Researcher: The target is an SdiA-regulated domain-containing protein from Roseivirga.

Target sequence: MAIHPLTGEAYVLSAHKRALMVFGTDGKPKNLTELKRSLFPQPEGIAFAPNGDLFISNEVEGDGGTLLWFKLNNGN

Starting minibinder: NPEPYELPPNFEGGENSLEPAVELARALIEADPEAFGEDAEEYERLLEEAENDSEALIAIAERILERAGDEGDIALYKRLLRNMVAWLKSQ

Predicted complex (target, then binder):
Amino acid sequence: MAIHPLTGEAYVLSAHKRALMVFGTDGKPKNLTELKRSLFPQPEGIAFAPNGDLFISNEVEGDGGTLLWFKLNNGN
Amino acid sequence: NPEPYELPPNFEGGENSLEPAVELARALIEADPEAFGEDAEEYERLLEEAENDSEALIAIAERILERAGDEGDIALYKRLLRNMVAWLKSQ
């Protein structure tokens, strides 16, 4: 899981649902968003940069995984 | 491959699915295979049975918290699950 550096919200990967979940600092569930299998074949790792950009890693069979980078939308 | 991410849509106020709570508890079980071992499937089955019953979910989440370790990312999952259990109890 990763803690959002600006909001304090917890971002949790669900391998079972292939989904990204967001929880408030009080533990309240805020959302569960399905991740496309074509982009997220096996999500493993999640992290934030200090500016709020989100990174999700995927394991791929064989040599190498993918690292996806998502810019924070609210900065537009 | 980069694409803008959106913050997930807000849940409707006051009405919440238990699905994220079930999946958080499942994520903790799966993050700690050393603690759960072969019992992981039974805990996950109990979670599925509790998906529409907040009291049952609280009970199994507390058992999961007792079983789980405290190393690395496990401690973060445990803190979040404790907070989620407290939130459920306050509802």

Modeller: All structures and outcomes here are computed predictions, not measurements.

Researcher: With N16E/W87I, would the binder be predicted to hold the target more firmly?

Modeller: No, less firmly. The binder's N16 has no steady contact, but W87, in helix 4, lies against target K28 and P29. The variant finds no reliable pose. Losing that broad ring may matter, though the added charge could too.

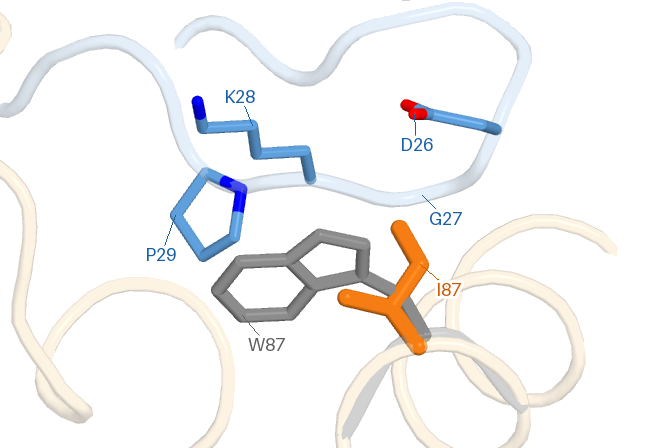
W87I near target D26, G27, K28 and P29, with the old side chain gray, the new one orange and the target blue. These views use one predicted model apiece and draw its polar contacts as dashes; the text follows the consensus of the predictions, so the two can differ.

Researcher: Does L7N help or hurt in the model?

Modeller: It helps greatly, and this becomes the working design. L7, in the binder's opening loop, has no steady contact, and N7 only grazes target F70. But the pose shifts: binder E3 and P4 form backbone hydrogen bonds with target N73, and Y5 bonds to target H4. The benefit seems indirect, perhaps from a better seated loop.

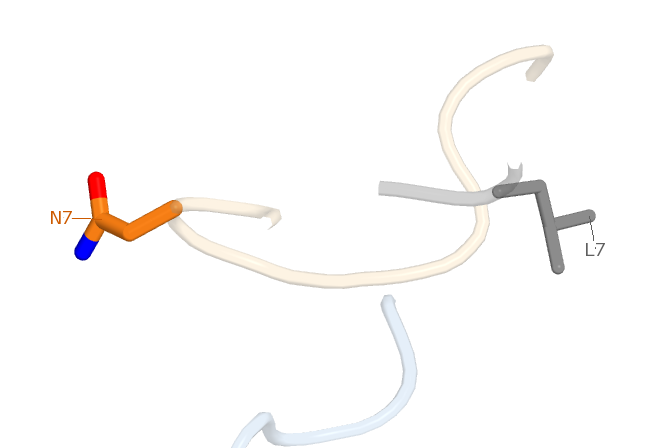
L7N, with no target residue close enough to draw.

Researcher: Is predicted binding diminished in the L80F variant?

Modeller: Yes, sharply. L80, in helix 4, rests on target M1, A10 and F23. Phenylalanine keeps these and adds I3, G24 and T25, while binder L24 loses target V12 and L76 loses M1. The ring may displace its neighbours, but the contacts don't clearly explain the drop.

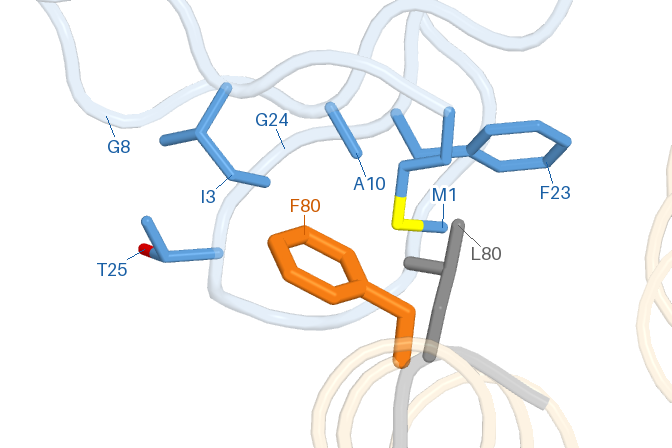
L80F among target M1, I3, A10, F23, G24 and T25.

Researcher: Suppose L24P were present. Would we expect a poorer binder?

Modeller: Yes, far poorer. The binder's L24 sits against target V12 and F23, and with proline no dependable pose emerges. Proline probably disrupts helix 1 as well as shrinking a hydrophobic contact.

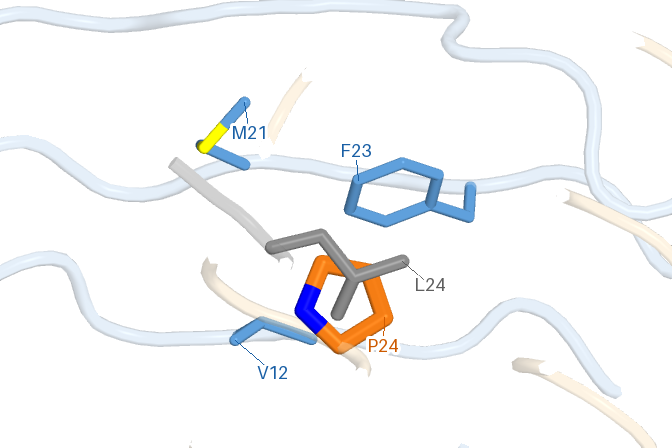
L24P beside target V12, M21 and F23.

Researcher: Would E3I/Y5L/E23Y/L80K give a firmer modelled grip?

Modeller: No, a much weaker one, with no settled pose. The binder's Y5 normally hydrogen-bonds to target H4 and the G52 backbone while lying against L54, F70 and L72. Leucine lacks its hydroxyl and ring. E23Y replaces the binder's partner for target S14, L80K puts charge on a hydrophobic patch, and E3I alters a residue bonding through its backbone. None can be blamed alone.

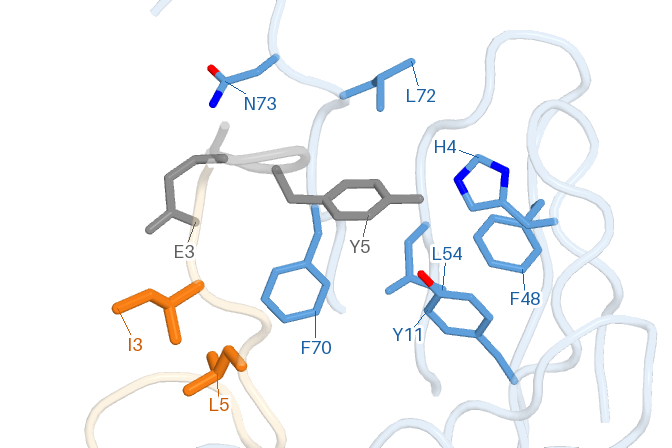
Y5L and E3I near target H4, L54, F70, L72 and N73.

Researcher: Is E19F predicted to help or hurt?

Modeller: It hurts badly. E19, in helix 1, forms a salt bridge with target K17 and touches L32. Phenylalanine cannot pair with that charge, and the pose becomes uncertain. In this setting, apparently nothing makes up for the bridge.

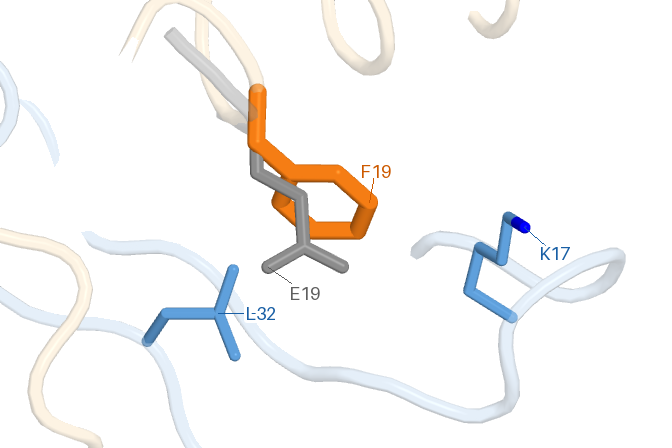
E19F beside target K17 and L32.

Researcher: Does the E19F/L80F variant show diminished binding in the predictions?

Modeller: Yes, though less severely than either substitution alone. In a shifted pose, binder F19 trades the salt bridge for packing on target K17, M21 and L32. F80 keeps target A10 and F23, leaves M1 and reaches I3, E9, G24 and T25. The two effects evidently don't just add up.

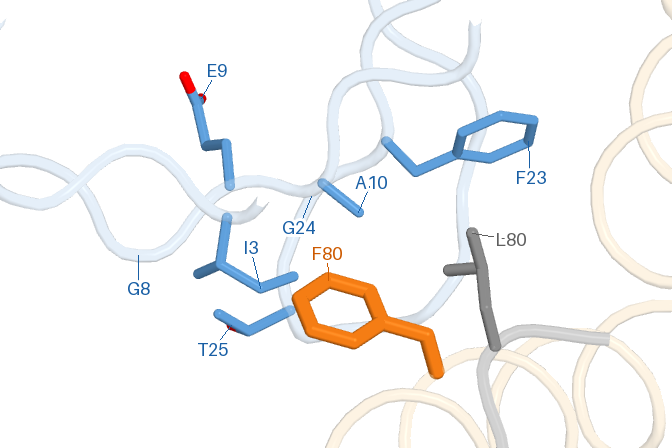
L80F near target I3, E9, A10, F23, G24 and T25.

Researcher: Suppose we had E12L/L24Q. Would the modelled binder be poorer?

Modeller: Yes, much poorer, and it cannot be placed reliably. Binder E12, in the loop, bonds to target T33 through its backbone, which leucine could in principle do too. Polar glutamine at 24 seems ill suited to target V12 and F23, but its effect isn't isolated.

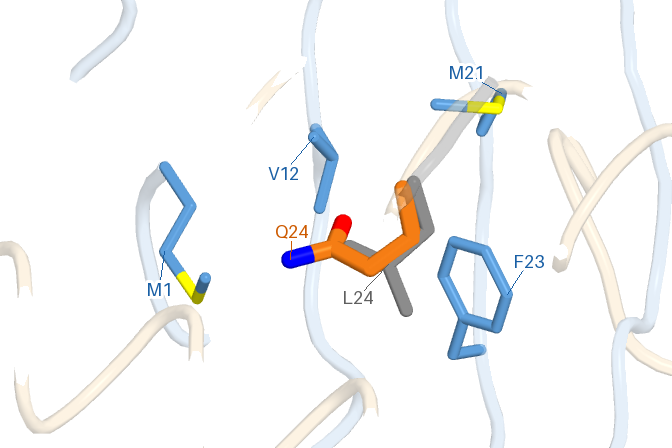
L24Q near target M1, V12, M21 and F23.

Researcher: Would E12Q/L80V be expected to hold on more firmly?

Modeller: No, far less firmly, with no convincing pose. Glutamine is a mild change at the binder residue that bonds to target T33. Valine is shorter than leucine and less comfortable in a helix, so it may underfill the patch at target M1, A10 and F23. Either could contribute.

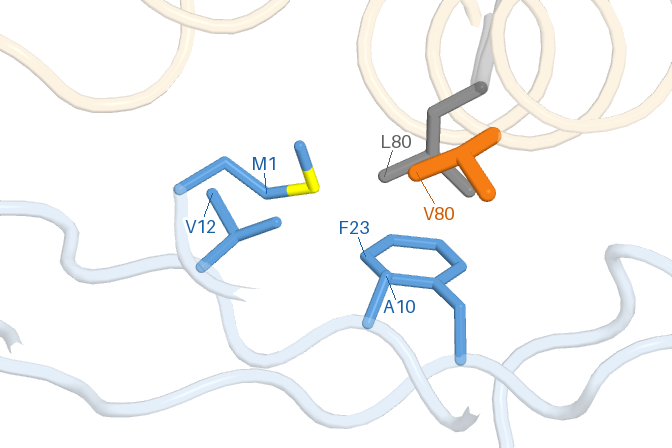
L80V facing target M1, A10, V12 and F23.

Researcher: Does E3N/P4A/Y5F/P20F help or hurt predicted binding?

Modeller: It hurts heavily, leaving no trustworthy pose. Binder E3 and P4 make the backbone bonds to target N73, and alanine may loosen that stretch. Y5F removes the hydroxyl available to target H4 and G52. P20F puts a bulky ring where proline meets target F23, P29 and L32. Their shares can't be separated.

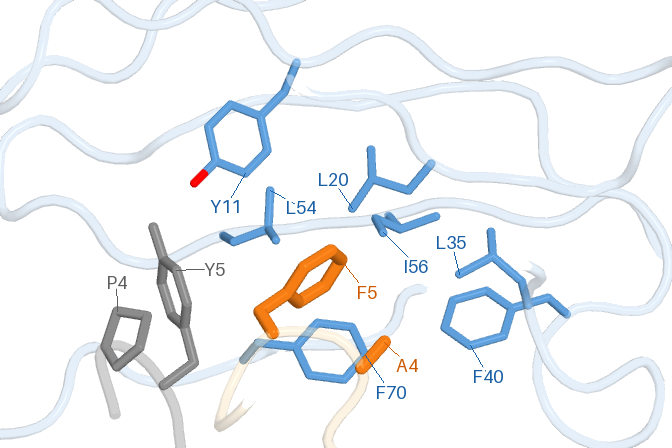
Y5F and P4A near target Y11, L20, L54 and F70.

Researcher: Is computed binding diminished with G14L/E19F/P20M/L80F?

Modeller: No, it is enhanced, and this is the new working design. In helix 1, L14 only brushes target L32, as glycine did, and F19 lies on K17 and L32. M20 keeps proline's partners and adds target M21 and N31. F80 extends leucine's reach to target I3, G24 and T25.

E19F/L80F fell short on the same background, so G14L, P20M or both tip the balance. Methionine's reach or a steadier helix could be why. Binder L24 and L76 lose the same contacts as with L80F alone, so those losses are tolerable here.

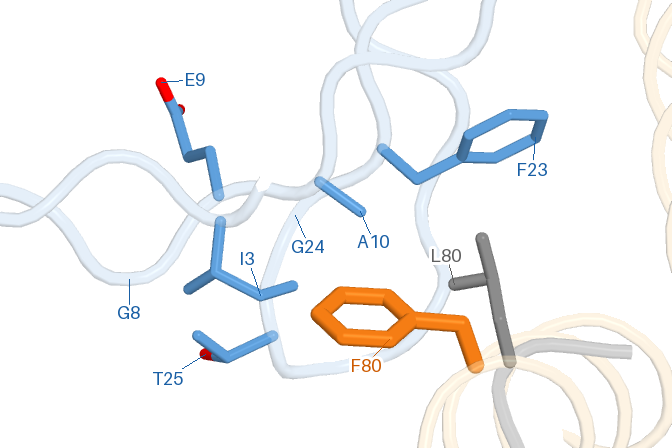
L80F beside target I3, A10, F23, G24 and T25.

Researcher: Suppose L24W/N83Y were added. Would the prediction be poorer?

Modeller: Yes, far poorer, without a credible pose. Tryptophan may be too large where binder L24 meets target F23. Tyrosine removes the amide of N83, in helix 4, which bonds to the target's T25 backbone and lies against D26. Either could upset the fit.

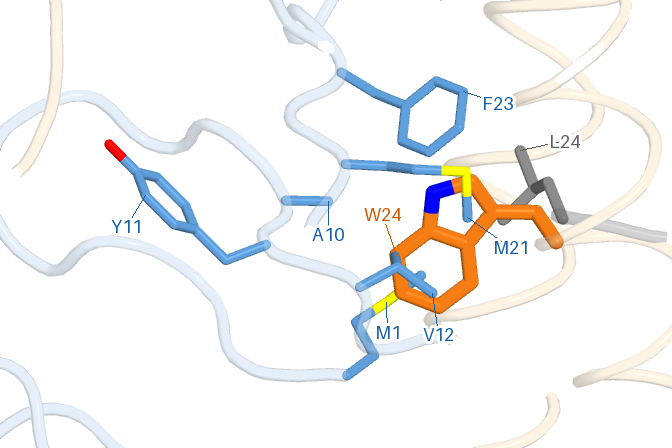
L24W near target A10, V12, M21 and F23.

Researcher: With Y5S/R26A, would the modelled hold be firmer?

Modeller: No, much weaker. Binder Y5 now nestles among target F48, L54, F70, K71 and L72, whereas serine merely skims F70. R26, in helix 1, has only a faint contact with target H16, which alanine loses, and binder E23 comes off target K17. The missing ring is the likelier cause, though it isn't isolated.

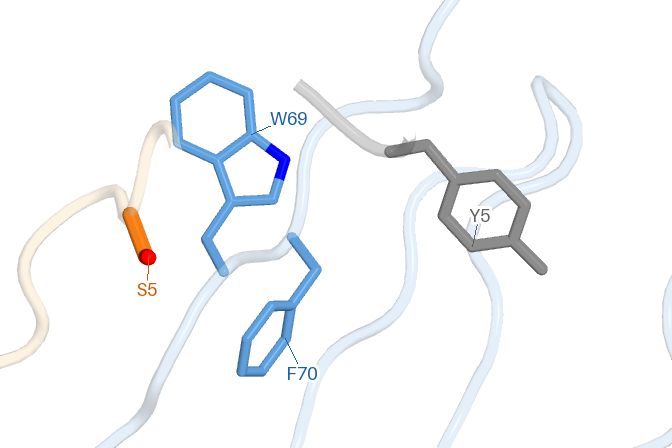
Y5S near target W69 and F70.

Researcher: Does E6L/D39E help or hurt, by prediction?

Modeller: Neither, so the working design stays. Binder E6, in the loop, grazes target K71 and N73, while leucine settles on N73. Position 39, in helix 2, has no steady contact either way. As the pose shifts, binder F11 gains target P29, K30 and N31, but M20 loses F23 and N31, and Y5 loses K71. These may cancel out.

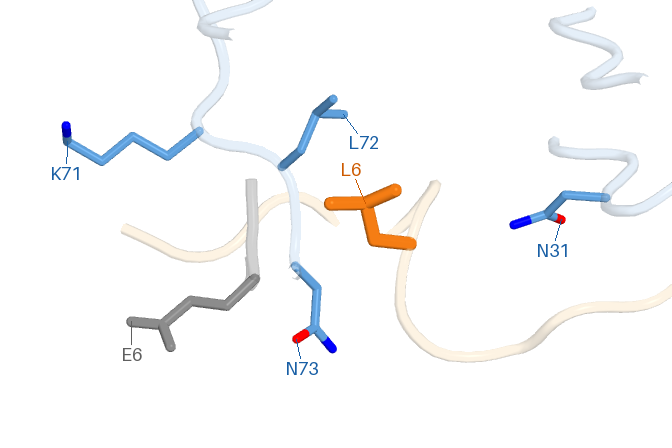
E6L near target N31, K71, L72 and N73.

Researcher: Is predicted binding diminished in the E3N/M84V variant?

Modeller: No, it improves, and both substitutions enter the working design. Binder E3 has no steady contact at this stage, whereas N3 rests on target F70. M84, in helix 4, covers target F23, G27 and P29, and valine hardly reaches F23. The pose moves, bringing binder P2 onto target L39 and P4 onto L20 and L54, while M20 loses F23, N31 and L32. Better loop packing may outweigh the losses, but neither substitution can take sole credit.

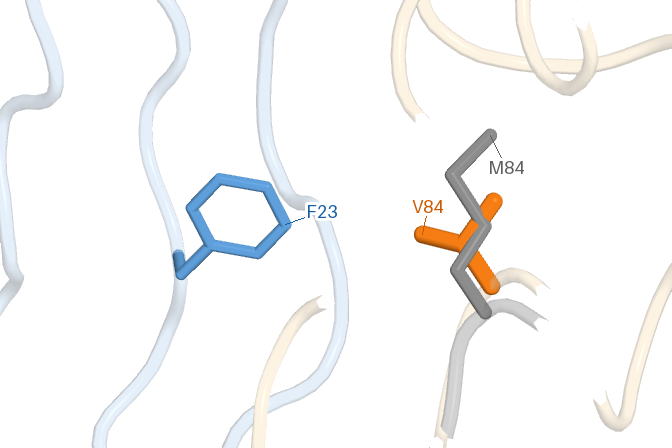
M84V beside target F23.

Researcher: Suppose P8H were present. Would the computed binder be poorer?

Modeller: No, about as good, and it isn't kept. Histidine in this loop sits more fully against target N31 than proline does, and binder Y5 gains target Y11. However, binder N10 loses its backbone bonds to target N31 and L32, plausibly an even trade.

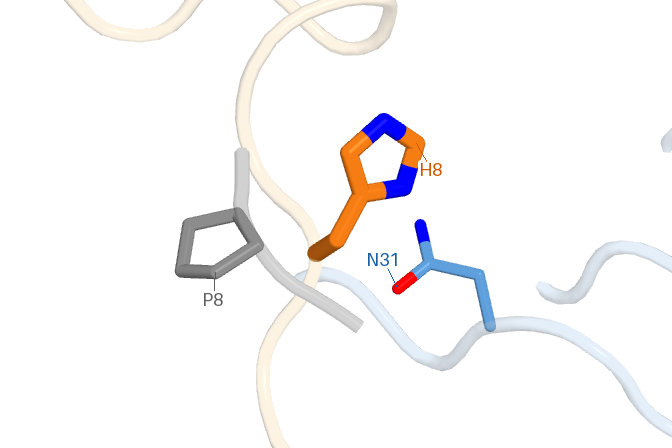
P8H beside target N31.

Researcher: Which design is best overall?

Modeller: The one carrying E3N/L7N/G14L/E19F/P20M/L80F/M84V. It is predicted to bind far better than the start, with a confidently modelled interface.

Its sequence is: NPNPYENPPNFEGLENSLFMAVELARALIEADPEAFGEDAEEYERLLEEAENDSEALIAIAERILERAGDEGDIALYKRFLRNVVAWLKSQ

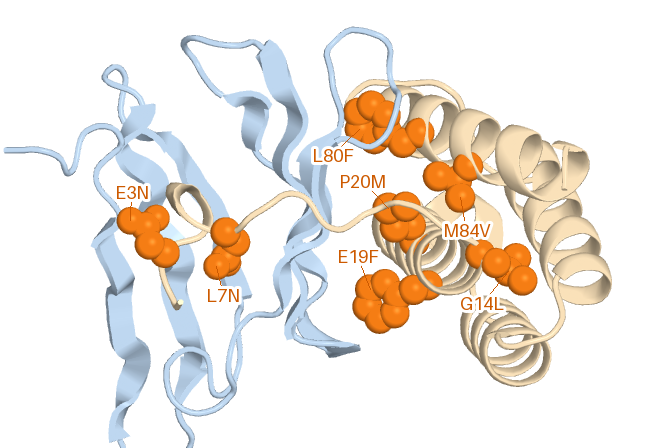
The whole final complex, with the target pale blue, the binder pale orange and side chains that differ from the start as orange spheres.

Researcher: What does this target want from a binder?

Modeller: The predictions favor a closely fitted loop alongside hydrophobic helix faces. In the binder's loop, they favor asparagine over leucine at 7, P4 against target L20, L54 and F70, and tyrosine at 5, packing on L54 and L72 while bonding to H4 and G52. The binder's N10 backbone adds bonds to target N31 and L32.

On helix 1, they favor leucine at 24 against target F23, E23 bonding to target S14, and M20 on target M21 and P29. On helix 4, F80 covers target A10, V12 and F23, while R79 and N83 offer polar groups to the backbone of target T25 to G27. Phenylalanines at binder 19 and 80 come out ahead only in company with G14L/P20M.

The predictions argue against introducing either ring alone, and against proline at 24. Every variant replacing Y5 or L24, or putting lysine or valine at 80, also fares far worse, although most of those carry other substitutions too.